Client: The target is a DUF2384 domain-containing protein from Bacteroidota: MVIPDRIALVFSALKGVPATRFFEIAELTGYKREQLAEVFDTSLKTFQRYEREKKSLNPQDSEKVLKIMALFQTGESVFGTADSFRRWMDKPAYGLGNQIPFDLLHTSGGIDLVMDEVTRIEYGDLA

The starting minibinder is: QDDLAELKAAFRREFAAAYEDGGEREVYELFREVFRRYRDEDGGPDSPYVRLYRRAFVEFLAR

This is the structural model for those sequences.
Amino acid sequence: MVIPDRIALVFSALKGVPATRFFEIAELTGYKREQLAEVFDTSLKTFQRYEREKKSLNPQDSEKVLKIMALFQTGESVFGTADSFRRWMDKPAYGLGNQIPFDLLHTSGGIDLVMDEVTRIEYGDLA
Amino acid sequence: QDDLAELKAAFRREFAAAYEDGGEREVYELFREVFRRYRDEDGGPDSPYVRLYRRAFVEFLAR
């Protein structure tokens, strides 16, 4: 079954999101900008330049920003606070084969895997 | 309020005991069995009791 929010996310990513959204997710997540930038192919300096120039991110960075935002919105709801969710994100997670969830954010598919685990926790469908 | 906080603390102690028995695997096993039972009997994933149990679990994971 097609999930409607996936389609809307893809269309938004294809249009490009403003570069300021990277800095917004840094605030939302509580990660340092340098650390958060590590999971992107685009450097922090480039994000800063695009912000100054009021440019939009490329589709791949736009998609990742949107997915991280959605992930933290769901994670905050399930874990109570962004800080609590970040603590879980920073440690090996049994439900993800003992991978550190933050390390999975390097790829769009990795973000999806982390979201799937949070959703399994939410509904009690643990593997 | 006081009863709910004590109940959540009791849940967290059960997760801690499970962790001592078999690590995070045993914590996941305990949560899966008990959460599924509450969910099926207590009106779904949004019931107050189910939400409290889930909260205790995630607080343990994020400790």

Consultant: All structures and outcomes here come from computed predictions, not measurements.

Client: True or false: E24M weakens predicted binding.

Consultant: False, predicted binding strengthens. On the binder's second helix, Glu24 touches target Tyr94 and hydrogen-bonds to its backbone. Methionine gives up the bond but keeps the contact, and its nonpolar chain may suit the aromatic ring better. This becomes the running best.

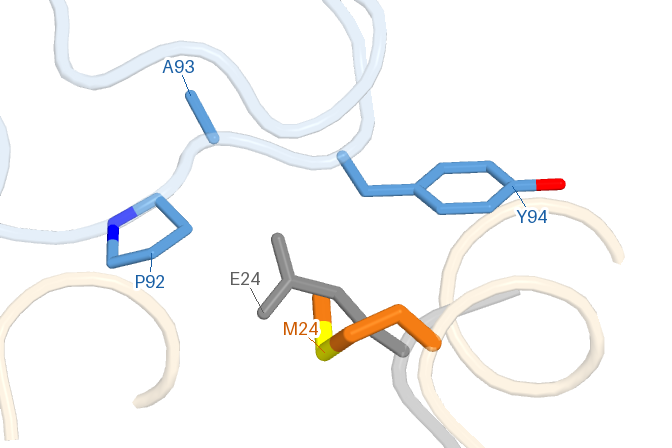
E24M near target Tyr94, with the old side chain gray, the new one orange and target residues blue. Dashes in these pictures mark polar contacts in a single prediction; the description keeps to bonds found in a majority of the models.

Client: Would F31I strengthen the modelled grip?

Consultant: No, the modelled grip weakens, so Phe31 stays. Both side chains meet target Leu126, but binder Phe35 loses target Tyr123, and binder Arg39 loses its salt bridge to target Asp125. The smaller, branched isoleucine may support its second-helix neighbors less well.

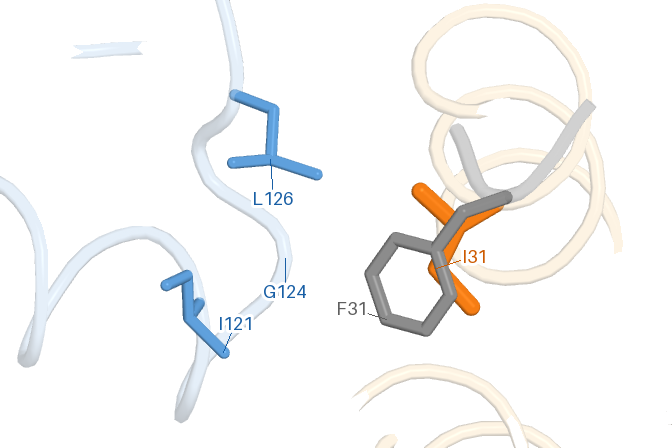
F31I near target Ile121, Gly124 and Leu126.

Client: What is expected of M24Y+F31I+F35L relative to the running best?

Consultant: Binding is likely much impaired, so all are dropped. Binder Tyr24 and Ile31 retain their partners, but Leu35 keeps target Gly124 without reaching Tyr123. Binder Arg39 also loses its bonds to target Tyr123 and Asp125. Shrinking both phenylalanines plausibly loosens this patch, though each substitution's share is unknown.

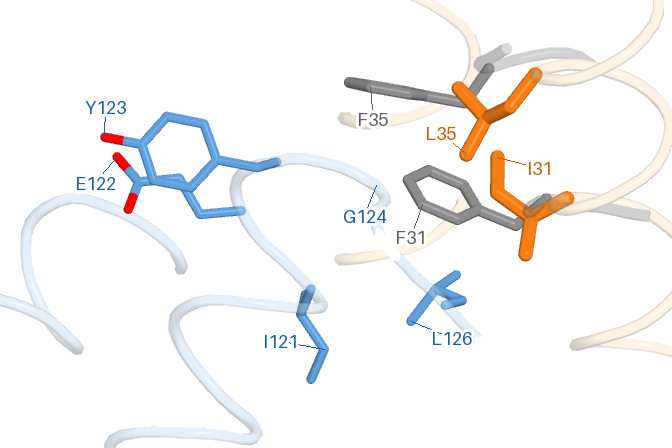
F35L and F31I beside target Ile121 through Gly124, and Leu126.

Client: Is it true that R36Q leaves predicted binding unaffected?

Consultant: Yes, the prediction is essentially unchanged. Binder Arg36 has no lasting target contact, while glutamine hydrogen-bonds to the backbone of target Gly124. That bond may merely replace one with water. Arg36 stays.

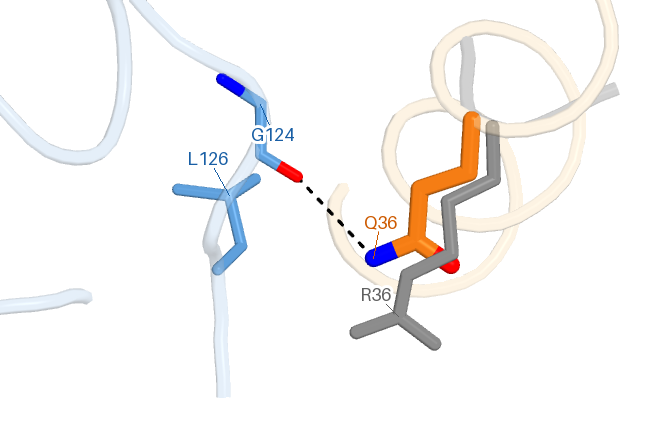
R36Q near target Gly124 and Leu126.

Client: Does Y19F+R39F+V58I gain or lose computed affinity?

Consultant: It loses a great deal of computed affinity and is discarded. Binder position 19 stays off the interface. Phe39 forfeits arginine's salt bridge to target Asp125 and hydrogen bond to the Tyr123 backbone. On the third helix, Ile58 adds target Ile121 to valine's Phe79 contact, while binder Phe57 loses Ile121 and Leu61 loses target Trp88. Lost charge pairing and crowding could both contribute.

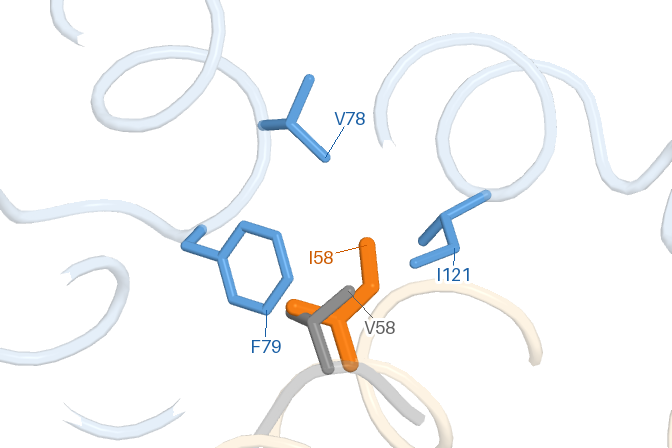
V58I near target Val78, Phe79 and Ile121.

Client: True or false: F15L+R25E+V58T makes a weaker binder in the predictions.

Consultant: False; predicted binding barely shifts, and the running best stands. Binder position 15 remains away from the target. Glu25 only grazes target Tyr94, against which arginine rests, while Thr58 reaches target Val78 as well as Phe79. A loss and a gain may be cancelling.

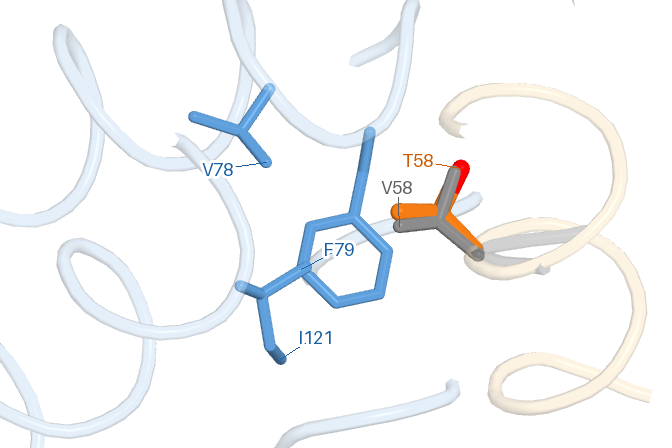
V58T near target Val78, Phe79 and Ile121.

Client: Would R32K+R39Y+R55Y tighten the predicted grip?

Consultant: No, the predicted grip loosens, so the arginines stay. Binder Lys32 preserves the hydrogen bond to target Ala127's backbone and adds contact with Leu126. Tyr55, like arginine, only brushes the target. Tyr39 loses the bonds to target Tyr123 and Asp125, making it a suspect, though this candidate cannot isolate it.

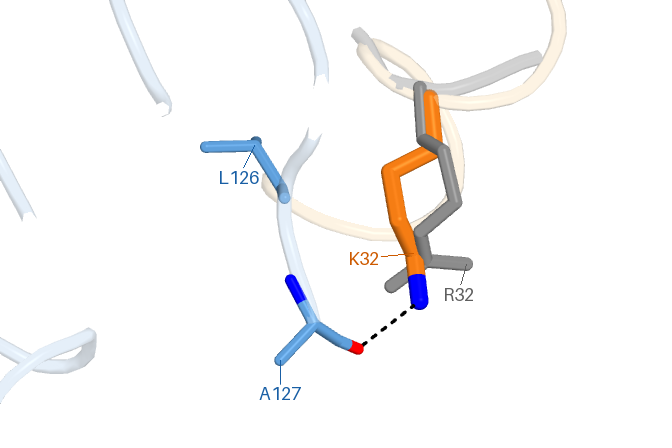
R32K near target Leu126 and Ala127.

Client: Report the expected outcome of V58T alone.

Consultant: Binding is likely improved, making this the running best. Threonine, about valine's size but more polar, keeps target Phe79 and adds Val78. Binder Arg55 now meets Phe79 and hydrogen-bonds to target Ser77's backbone, while binder Tyr28 bonds to target Gly95's backbone. The binder may seat better, and F15L+R25E apparently offsets this benefit in the earlier combination.

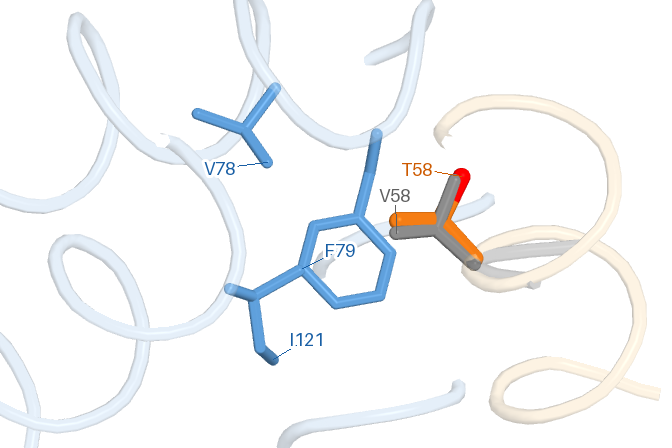
V58T beside target Val78, Phe79 and Ile121.

Client: Is it true that F31Y+V34D+P45V leaves modelled binding unaffected?

Consultant: No, modelled binding rises, and this candidate becomes the running best. Binder Tyr31 keeps phenylalanine's contact with target Leu126 and adds Ile121, whose backbone can bond with the new hydroxyl. In a binder loop, Val45 rests against target Tyr123, which proline scarcely reaches. Position 34 stays off the interface, and binder Arg39 loses its hydrogen bond to Tyr123. Tyr31 and Val45 are plausible contributors, but neither is tested alone.

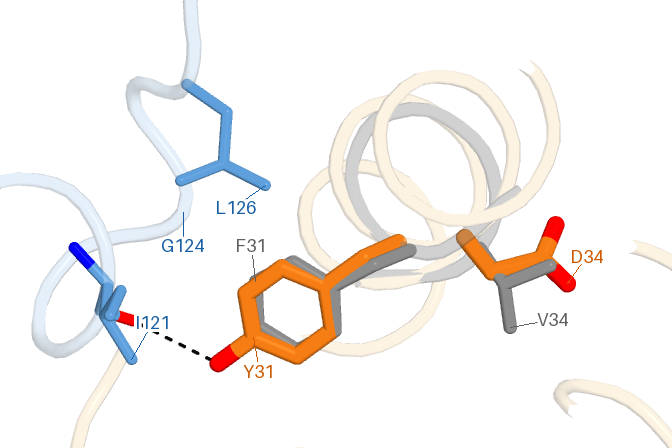
F31Y and V34D, with target Ile121, Gly124 and Leu126.

Client: Does L52I gain or lose predicted affinity?

Consultant: Neither; predicted affinity is conserved. Both residues are hydrophobic, and neither engages the target from this spot on the binder's third helix. Leu52 stays.

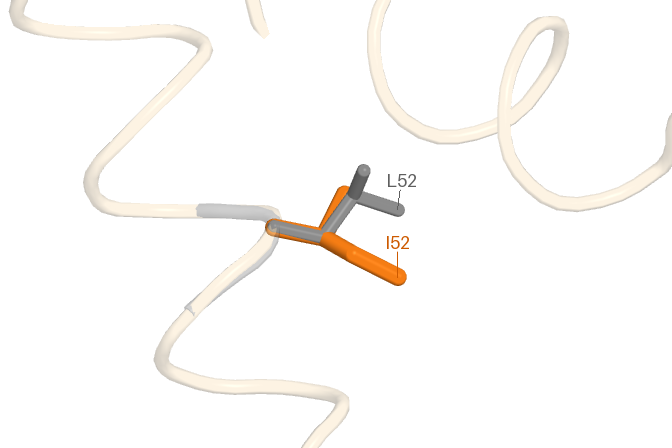
L52I, with no target residue close enough to draw.

Client: True or false: A16E+R25E+P48R weakens computed binding.

Consultant: True, computed binding weakens, so none is kept. Binder positions 16 and 48 stay clear of the target, and position 25 skims target Tyr94 before and after. The contacts do not explain the loss.

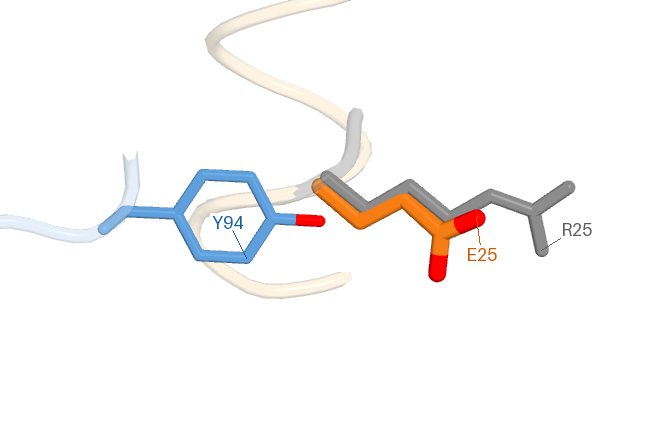
R25E near target Tyr94.

Client: Would T58M strengthen the predicted hold?

Consultant: No, the predicted hold weakens sharply, so Thr58 stays. Methionine keeps target Val78 and Phe79 and extends to Ile121, but binder Leu61 loses Phe79. Together with the Ile58 candidate, this suggests that extra bulk here disturbs neighboring contacts.

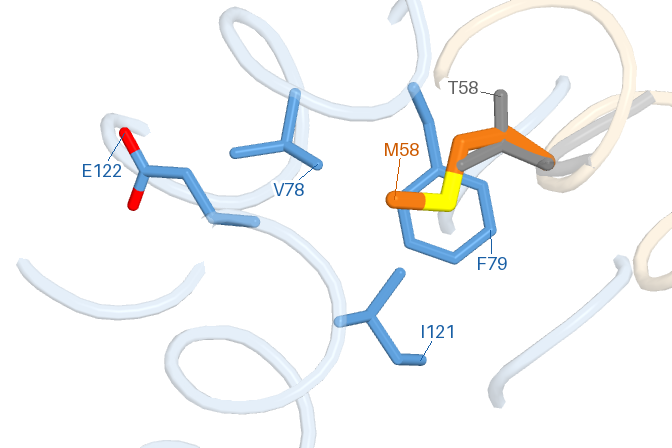
T58M near target Val78, Phe79, Ile121 and Glu122.

Client: What outcome is expected for Y31L+R54M+L61I?

Consultant: Binding is likely severely impaired, and the candidate is dropped. The binder adopts a different pose. Tyr31's hydrogen bond to target Ile121, Arg54's to target Glu122, and Leu61's contacts with target Phe79, Trp88 and Lys91 all disappear. Instead, Leu31 meets target Gln73, Met54 meets Val2, and Ile61 meets Arg21, Leu66 and Met69. Changing these anchors together may leave too little to hold the original site.

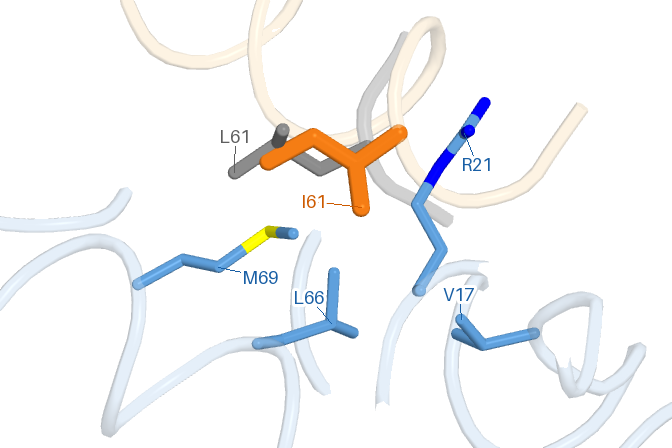
L61I, with the old binder laid onto the new pose, near target Val17, Arg21, Leu66 and Met69.

Client: Is it true that R63A leaves predicted binding unaffected?

Consultant: Yes, the prediction hardly moves. The binder's last residue hydrogen-bonds to target Lys91 through its own backbone, which alanine does equally, so the side chain seems dispensable. The running best keeps Arg63.

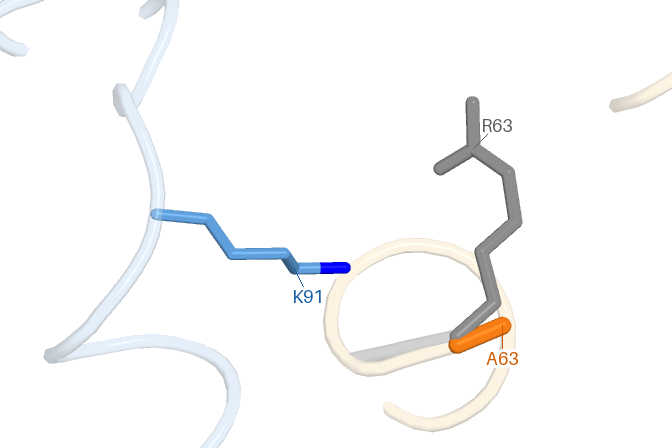
R63A near target Lys91.

Client: Does R25E+Y28V+F35Y gain or lose modelled affinity?

Consultant: It loses modelled affinity and is set aside. Binder Val28 still touches target Tyr94 and Leu126, but lacks tyrosine's hydrogen bonds to Glu117 and the Gly95 backbone. Binder Tyr35 keeps phenylalanine's contacts and adds a bond to target Glu122's backbone, while position 25 remains marginal. Losing Tyr28's reach and hydroxyl may outweigh that addition, though the substitutions are not separated.

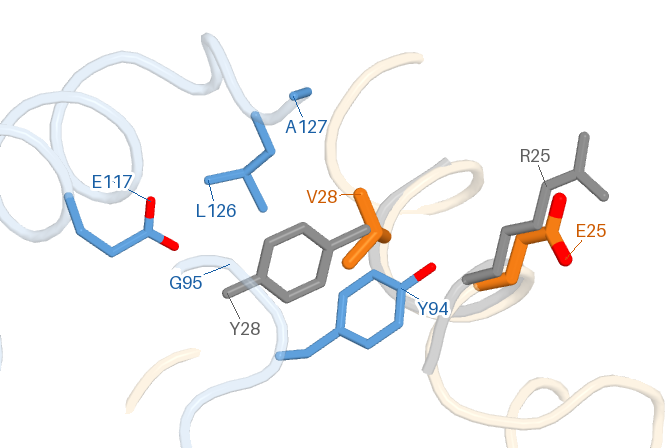
Y28V and R25E near target Tyr94, Gly95, Glu117, Leu126 and Ala127.

Client: True or false: R55F makes a weaker binder in the predictions.

Consultant: True, predicted binding is far weaker, so Arg55 stays. Phenylalanine cannot reproduce arginine's side-chain hydrogen bonding, and the links to target Ser77 and Phe79 vanish. The pose shifts, placing Phe55 against target Pro4, Asp5 and Ala8, while binder Arg54 loses target Glu122. The ring may favor that other surface at the original site's expense.

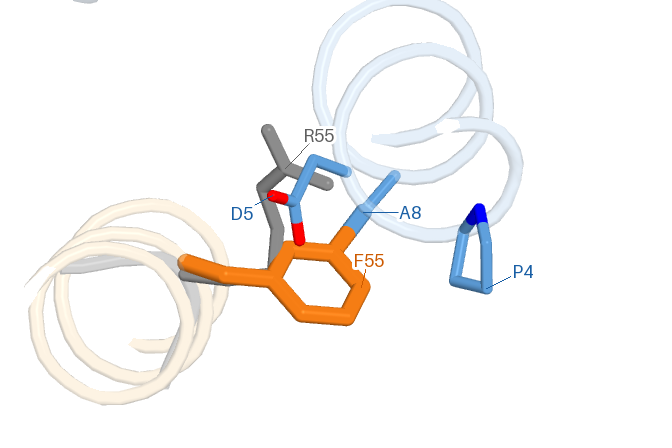
R55F, with the old binder laid onto the new pose, near target Pro4, Asp5 and Ala8.

Client: Which design comes out best overall?

Consultant: The one carrying E24M+F31Y+V34D+P45V+V58T, predicted to bind far better than the start, with a confidently modelled interface: QDDLAELKAAFRREFAAAYEDGGMREVYELYREDFRRYRDEDGGVDSPYVRLYRRAFTEFLAR

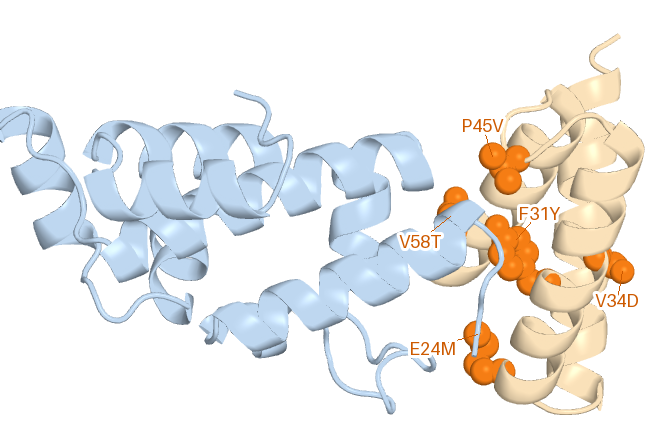
The final complex, with the target pale blue, the binder pale orange and side chains differing from the start as orange spheres.

Client: What does this target want from a binder?

Consultant: The predictions favor aromatic residues on the binder's second helix: Tyr28 by target Tyr94, Gly95 and Glu117, Tyr31 against Ile121 and Leu126, and Phe35 by Tyr123 and Gly124. Nonpolar Met24 covers target Tyr94, loop residue Val45 meets Tyr123, and Arg32 bonds to the Ala127 backbone.

On the binder's third helix, they favor compact Thr58 against target Val78 and Phe79, hydrophobic Phe57 by Ile121 and Leu126, and Leu61 by Phe79 and Trp88. Arg54 and Arg55 supply hydrogen bonds to the backbone of target Glu122 and Ser77.

They disfavor extra bulk at binder position 58, an aromatic ring at 55 and smaller aliphatic residues at 31. Shrinking Tyr28 or making Arg39 aromatic also looks unfavorable, though the evidence comes only from combined substitutions.